The target is a DUF5915 domain-containing protein from Actinomycetes.

Target sequence, possibly one domain of the protein: MASEAGATLALDLDLTPELRRAGLARDAIRLIQETRKNSGLEATDRIRLRYQPHREEAARALVEHRTLVADEVLATDCAEGTPTWPDAESFTDEPLGLTFGSAAHEVLAPGPERAPG

Starting antibody Fv, with heavy (H:) and light (L:) chains each numbered sequentially: VH: EVQLQESGPSLVKPSQTLSLTCSVTGDSVTNDQWSWIRKFPGNKLEYMGYISSDGDTIYHPSLKSRISITRDTSKNQYYLQLNSVTTEDTATYYCASSLGNVWGAGTTVTVSS VL: DIVLTQSPATLSVTPGDSVSLSCRASQSLDDDLHWYQQKSHESPRLLIKYVDALASGIPSRFSGSGSGTDFTLSINSVETEDFGMYFCQQTHNDPRTFGGGTKLEIK

The two are predicted to dock like this:
């Protein structure tokens, strides 16, 4: 692995605000991915996502990294707000300061036997 | 739903200490960064300071000799103390989340003899 | 302290007009510029955070733009409930500061 080279950089353990926000975005991705798995979704399933940050740093992180989060969790409809979907599952992570609600992306079937919904 | 409510006196005499309480419901006071903001007559807003989730504080430099922001986790409240008030401290005082998405209703404080 | 200068101080309009409110900073803010509305007898309400991110529950007729030192709040087709004070705020440096406000009033 690349980390086995004989030159290891001494890392400054003081996180910059930018690095902390990048970490928060990665934490949000991890949380959403865990929620997908716990809800029984397949790795390739797409979702619709709404999120509400409750902490200033989480809000900044999601503004900065919105595209990364949406891409990593396969969110086809991703925005700040409260979900309006009746099948949405909502979770709050207090350490991260984030509430999100998600629902599987609904695929409109073309055939006659797709009702009731 | 997070809700904030200010409480305290509406009238304070010059040279006394103004003490306000913000009661937090729907979240723990240790889980967020919380602010005090005041609005003067004439519609000017001043960000007085905030207390972080770790308990660290940041104060407006013009107030730092007179201001204290503290919290009590058992009561889920945070507090403003402003020492040695003058008539220029007459304002409506708000508690708010530092994100600014949640505000109290505000409490008007008059400093007068 | 970072000074935020808002213009105009007062803007008189008829419902249905579209308007723009200006906020200029004494130094670059990156994207740490936010907009609040305050109607008479109400608390401030967050409209837009980080220049252009609409806060939850805010109508889409509100939008923000700008960068560096020059920022704009736009209201497309003003409604009667939009009259009141508008403040910009920076969180780039401590102390956090507000602009002096723009009063949006009915003509």
């Amino acid at each position: 692995m690349a980390s086995e080279a004989g030159a290891t950089l001494a890392l400054d353990l003081d996180l910059t605000p930018e690095l902390r926000r990048a970490g928060l975005a990665r934490d949000a991705i991890r949380l959403i991915q865990e929620t997908r798995k716990n809800s029984g979704l397949e790795a390739t399933d797409r979702i619709r996502l709404r999120y509400q940050p409750h902490r200033e740093e989480a809000a900044r992180a999601l503004v900065e990294h919105r595209t990364l989060v949406a891409d990593e969790v396969l969110a086809t409809d991703c925005a700040e707000g409260t979900p309006t979907w009746p099948d949405a599952e909502s979770f709050t992570d207090e350490p991260l300061g984030l509430t999100f609600g998600s629902a599987a992306h609904e695929v409109l079937a073309p055939g006659p036997e797709r009702a009731p919904g | 739903e997070v809700q904030l409510q200010e409480s305290g006196p509406s009238l304070v005499k010059p040279s006394q200490t103004l003490s306000l309480t913000c009661s937090v419901t729907g979240d723990s006071v240790t889980n967020d960064q919380w602010s005090w903001i005041r609005k003067f007559p004439g519609n000017k807003l001043e960000y007085m300071g905030y207390i972080s989730s770790d308990g660290d504080t940041i104060y407006h430099p013009s107030l730092k000799s007179r201001i204290s922001i503290t919290r009590d986790t058992s009561k889920n409240q945070y507090y403003l103390q402003l020492n040695s008030v003058t008539t220029e401290d007459t304002a409506t005082y708000y508690c708010a989340s530092s994100l600014g998405n949640v505000w109290g209703a505000g409490t008007t404080v008059t400093v007068s003899s | 302290d970072i000074v935020l200068t808002q213009s105009p101080a007062t803007l008189s309009v008829t419902p249905g007009d579209s308007v723009s409110l200006s906020c200029r900073a004494s130094q670059s803010l990156d994207d740490d510029l936010h907009w609040y509305q305050q109607k008479s007898h109400e608390s401030p309400r967050l409209l837009i955070k980080y220049v252009d991110a609409l806060a939850s529950g805010i109508p889409s007729r509100f939008s923000g733009s700008g960068s560096g030192t020059d920022f704009t709040l736009s209201i497309n087709s003003v409604e009667t409930e939009d009259f009141g004070m508008y403040f910009c705020q920076q969180t780039h440096n401590d102390p956090r500061t507000f602009g002096g406000g723009t009063k949006l009033e009915i003509k």

All complexes here are computer models, so every binding outcome is a prediction rather than a measurement.

## Lysine in CDR-H3

What does H:L99K do to the starting design, our first reference, where the leucine rests against the target's H54, E56 and A59? Computed binding goes down sharply. The variant has no reliable placement on the target. Although E56 offers an opposite charge, lysine probably fits poorly where a compact, nonpolar side chain sat.

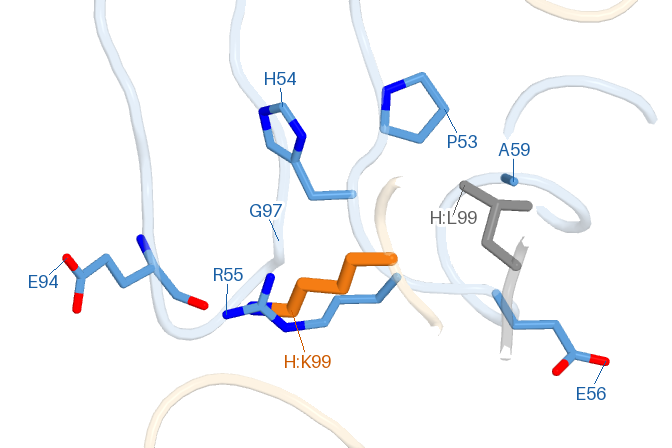
H:L99K overlaid on the earlier pose near H54, E56 and A59, with the old side chain gray, the new one orange and target residues blue. Dashes in these pictures mark polar contacts in a single prediction; the text goes by what most predictions agree on, which may be fewer bonds.

## Arginine in CDR-H3

How does H:L99R fare in that same spot against H54, E56 and A59? It is predicted to bind far worse, again without a trustworthy pose. Arginine offers more hydrogen bonds than lysine, but it too is long and charged, and may be costly to bury here.

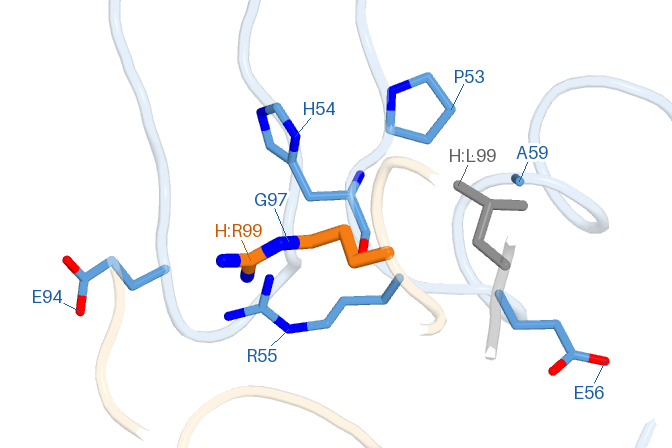
H:L99R overlaid on the earlier pose near H54, E56 and A59.

## Two larger heavy-chain residues

What follows from H:Q33R/H:N101W, when the CDR-H1 glutamine only grazes E56 and the CDR-H3 asparagine only grazes P53? The pair is predicted to be highly damaging, and the model cannot settle on a complex. Added bulk may crowd the interface, though neither swap can be blamed individually.

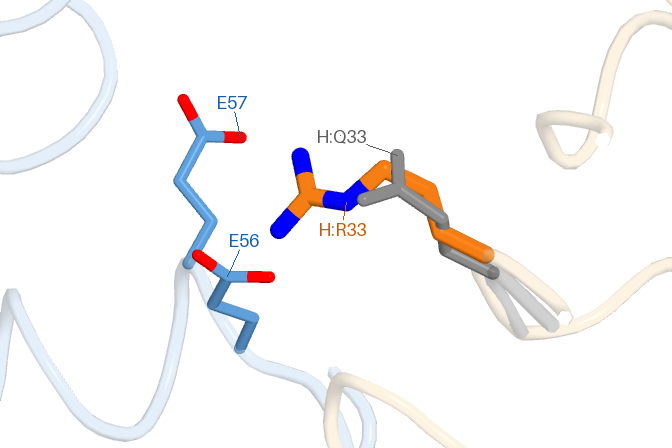
H:Q33R overlaid on the earlier pose near E56 and E57.

## Valine and proline in CDR-L2

What is the effect of L:Y50V/L:A53P? The tyrosine hydrogen-bonds to the backbone of E56 and lies against helical A59, R60 and V63, while the alanine just brushes V63.

This variant is predicted to bind much more weakly and has no dependable pose. Valine lacks tyrosine's broad ring and hydroxyl, and proline may distort the loop, so either could be responsible.

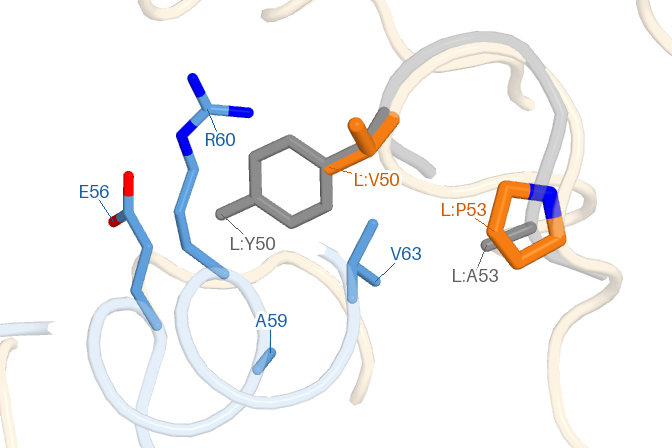
L:Y50V/L:A53P overlaid on the earlier pose near E56, A59, R60 and V63.

## Two light-chain histidines

How does L:S56H/L:T91H compare, given that the CDR-L2 serine skims Q52, E80, G81 and T82, and the CDR-L3 threonine skims E56? Computed binding goes down. L:H56 gains a hydrogen bond to Q52, while L:H91 remains in faint contact with E56. These contacts do not explain the decline.

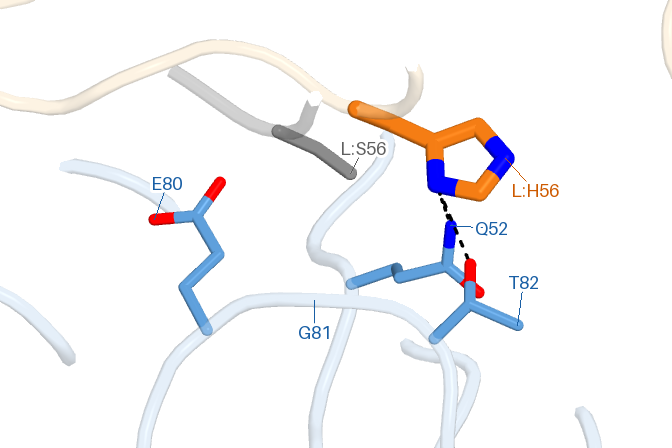
L:S56H beside Q52, E80, G81 and T82.

## CDR-H1 and CDR-H2 together

What comes of H:Q33D/H:S53H, where the glutamine hardly meets E56 and the CDR-H2 serine has no lasting target contact? The variant is predicted to bind better and becomes the reference.

H:H53 now lies against R55, and H:D33 lightly touches H54 and R55. Elsewhere, H:D32 packs against and hydrogen-bonds to H54, and L:D30 forms a backbone hydrogen bond with R60. H:N31 loses its backbone bond to R55, but H:D27 is no longer close to the like-charged E94. A ring and an acid plausibly suit the flat, positive end of R55, although the two swaps' shares cannot be separated.

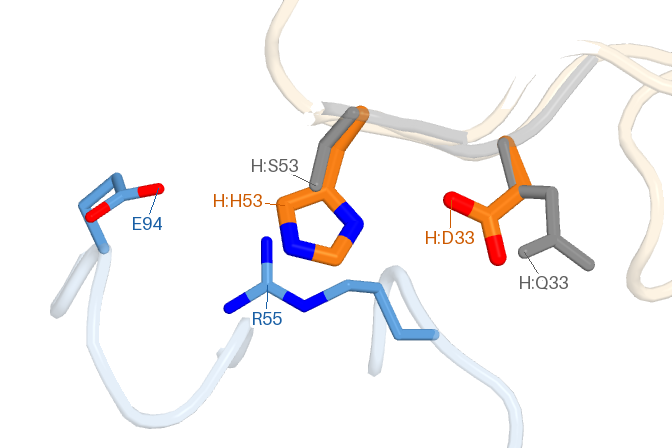
H:Q33D/H:S53H near R55 and E94, with the old binder overlaid on the new pose.

## Lysine in a new setting

What does H:L99K do now that the leucine contacts R55 as well as H54, E56 and A59? Computed binding goes down steeply, and no credible pose emerges. The same result in two backgrounds suggests a mismatch between lysine and the site itself.

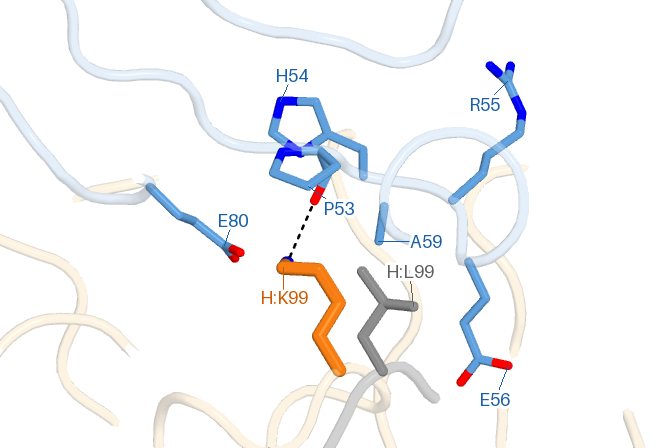
H:L99K among P53, H54, R55, E56 and A59.

## Light-chain charges

How does L:S56D/L:R96S fare, with the serine at the fringe of E80 and G81 and the CDR-L3 arginine in a salt bridge with E56? It is predicted to bind far more weakly, and its placement is uncertain. One swap puts an acid near E80 and the other removes the positive partner of E56, so both may worsen the charge match.

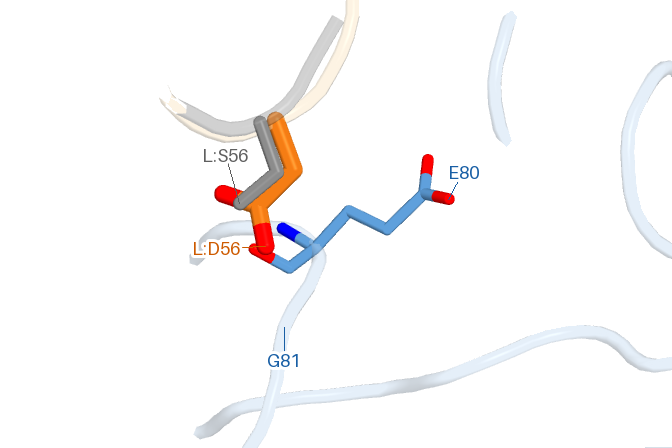
L:S56D overlaid on the earlier pose near E80 and G81.

## Arginine with tyrosine

What happens with H:L99R/L:S56Y, which replaces the leucine against H54, R55, E56 and A59 and the serine that brushes E80 and G81? The variant is predicted to bind much worse.

H:R99 hydrogen-bonds to the backbone of P53 and H54 and keeps the leucine's neighbors except A59, while L:Y56 rests on G81. However, H:D32 loses its hydrogen bond to H54, and L:D30 loses both its backbone bond and its salt bridge with R60. The new bonds seem to come at the expense of the surrounding fit.

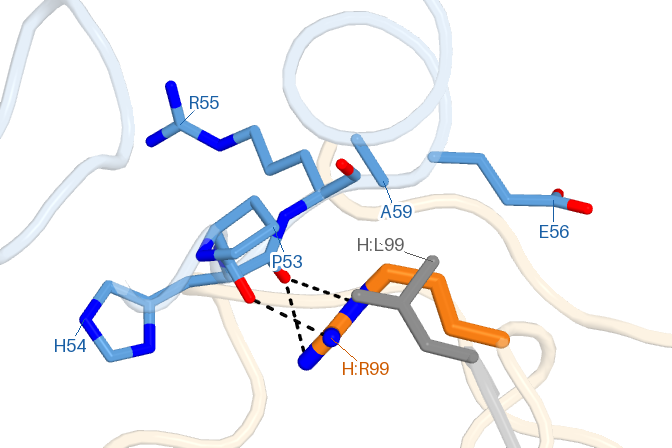
H:L99R among P53, H54, R55, E56 and A59.

## Methionine in CDR-H3

What about H:L99M, which puts another nonpolar residue against H54, R55, E56 and A59? Computed binding goes down, though less than with lysine. Methionine touches the same residues, and H:H53 gains a hydrogen bond to R55, so the contacts offer no explanation. Leucine's branched, less flexible shape may simply fit better.

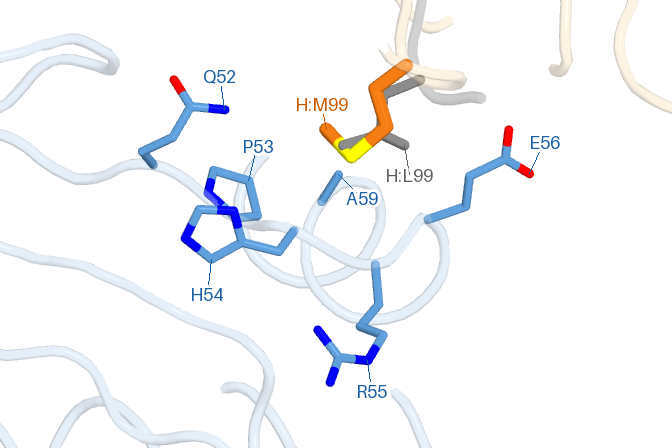
H:L99M among P53, H54, R55, E56 and A59.

## Two light-chain glutamates

What results from L:D31E/L:R96E, when the CDR-L1 aspartate scarcely reaches R60 and the arginine pairs with E56? The combination is predicted to be severely damaging.

L:E31 makes a salt bridge with R60 but also approaches the like-charged E64, and L:E96 has no stable target contact. H:H53 gains its hydrogen bond to R55, while L:D30 loses its backbone bond to R60. Reversing the charge opposite E56 is a likely cost, though it is not tested alone.

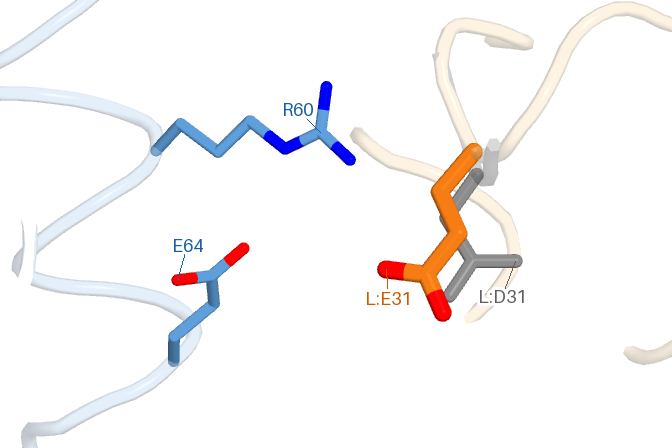
L:D31E beside R60 and E64.

## Two tyrosines

How does H:L99Y/L:S56Y perform, given the leucine's seat on H54, R55, E56 and A59 and the serine's slight contact with E80 and G81? It is predicted to bind far worse.

The binder shifts position. H:Y99 lies against E56, A59 and E80, hydrogen-bonding to the last, but leaves H54 and R55. L:Y56 finds no consistent partner, and L:D30 loses its backbone bond to R60. The ring may be too large for leucine's place.

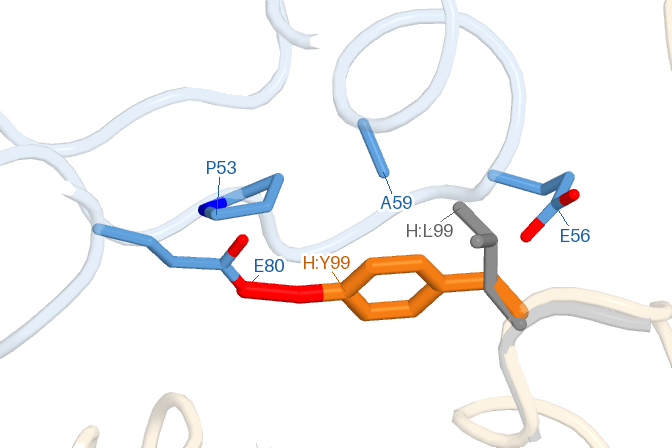
H:L99Y near P53, E56, A59 and E80, with the old binder overlaid on the new pose.

## Glutamine with tryptophan

What does H:L99Q/L:Y50W bring? The leucine contacts H54, R55, E56 and A59, while the tyrosine bonds to the E56 backbone and covers A59, R60 and V63.

Computed binding goes down a long way. H:Q99 hydrogen-bonds to the P53 backbone but packs only against E56. L:W50 keeps the tyrosine's packing without its hydrogen bond. L:D31 gains a salt bridge with R60, but L:D30 loses both links to that residue and H:D32 its hydrogen bond to H54. Reduced packing at H:99 may contribute, as may the larger ring at L:50.

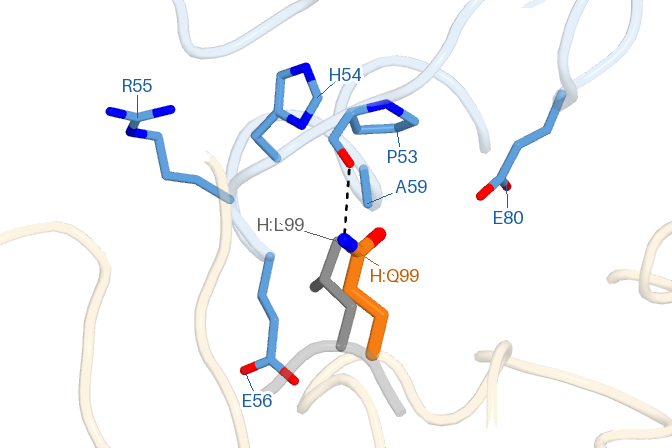
H:L99Q among P53, H54, R55, E56 and A59.

## Arginine in CDR-H1

What is the effect of H:N31R, where the asparagine makes only glancing contact with H54 and R55? This variant is predicted to bind more tightly and becomes the reference.

H:R31 lies along H54 and T92 and forms a salt bridge with E94. Its length probably lets it reach an acid that asparagine cannot, with little existing contact to sacrifice. H:H53 also hydrogen-bonds to R55, but that bond appears in poorer variants too.

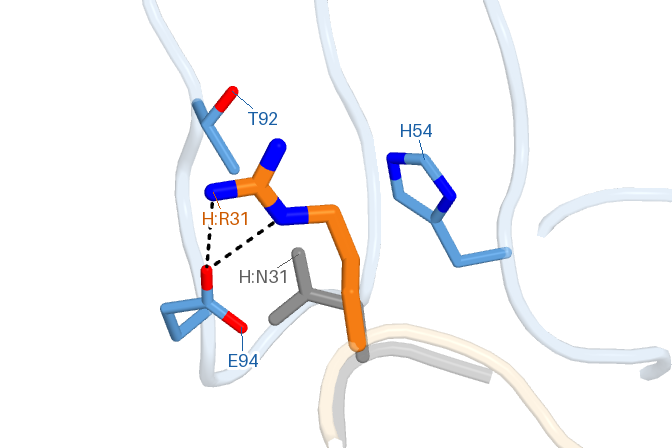
H:N31R beside H54, T92 and E94.

## Lysine in CDR-L3

What does L:R96K do at the position that forms a salt bridge with E56? The swap is predicted to be tolerated, with binding about unchanged, and the reference stays. Lysine only brushes E56, which suggests that a nearby positive charge may be enough without a close salt bridge.

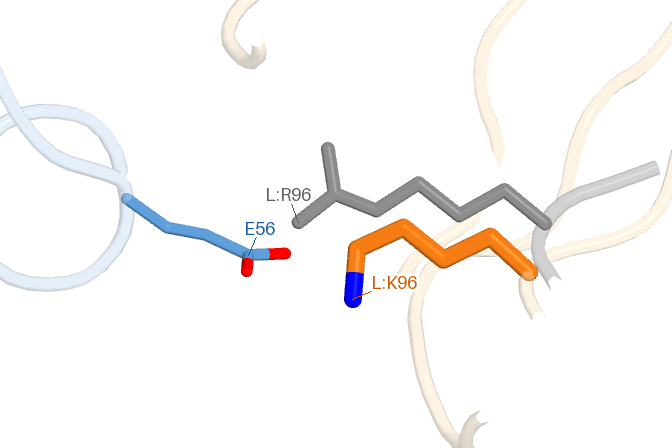
L:R96K beside E56.

## The resulting design

The best design carries H:N31R/H:Q33D/H:S53H. It is predicted to bind far better than the start, with moderate confidence in the modeled interface.

Final sequence: VH: EVQLQESGPSLVKPSQTLSLTCSVTGDSVTRDDWSWIRKFPGNKLEYMGYISHDGDTIYHPSLKSRISITRDTSKNQYYLQLNSVTTEDTATYYCASSLGNVWGAGTTVTVSS VL: DIVLTQSPATLSVTPGDSVSLSCRASQSLDDDLHWYQQKSHESPRLLIKYVDALASGIPSRFSGSGSGTDFTLSINSVETEDFGMYFCQQTHNDPRTFGGGTKLEIK

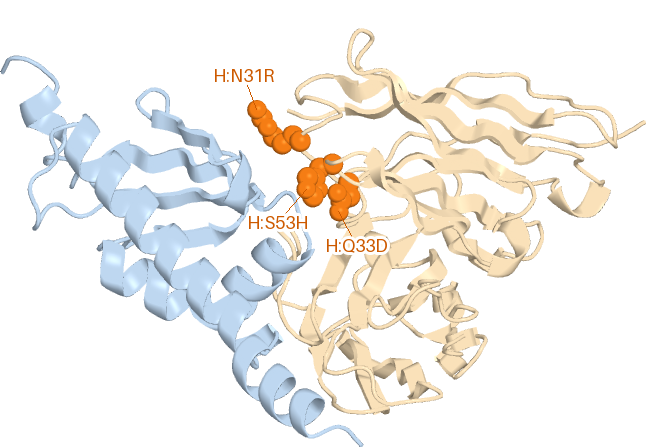
The whole final complex, with the target pale blue, the binder pale orange and side chains that differ from the start as orange spheres.

## What this target wants

The predictions favor a compact, branched, nonpolar residue at H:99, where leucine covers P53 through E56 and A59. Around it, they favor a long positive side chain at H:31 for E94, aspartate at H:32 for H54, and H:D33 together with H:H53 near R55.

On the light chain, the favored design keeps the ring of L:Y50 over A59, R60 and V63, with small L:A53 beside V63. L:D30 and L:D32 pair with R60, framework L:K49 pairs with E80, and L:S56 bonds to the E80 backbone. These roles rest on modeled contacts or paired swaps rather than single tests. At L:96, opposite E56, arginine and lysine both serve.

The predictions argue against lysine, arginine or methionine at H:99. Less directly, they disfavor glutamine or tyrosine there, larger or acidic residues at L:56, and loss of the positive charge at L:96. They also caution against trading established packing for a new hydrogen bond.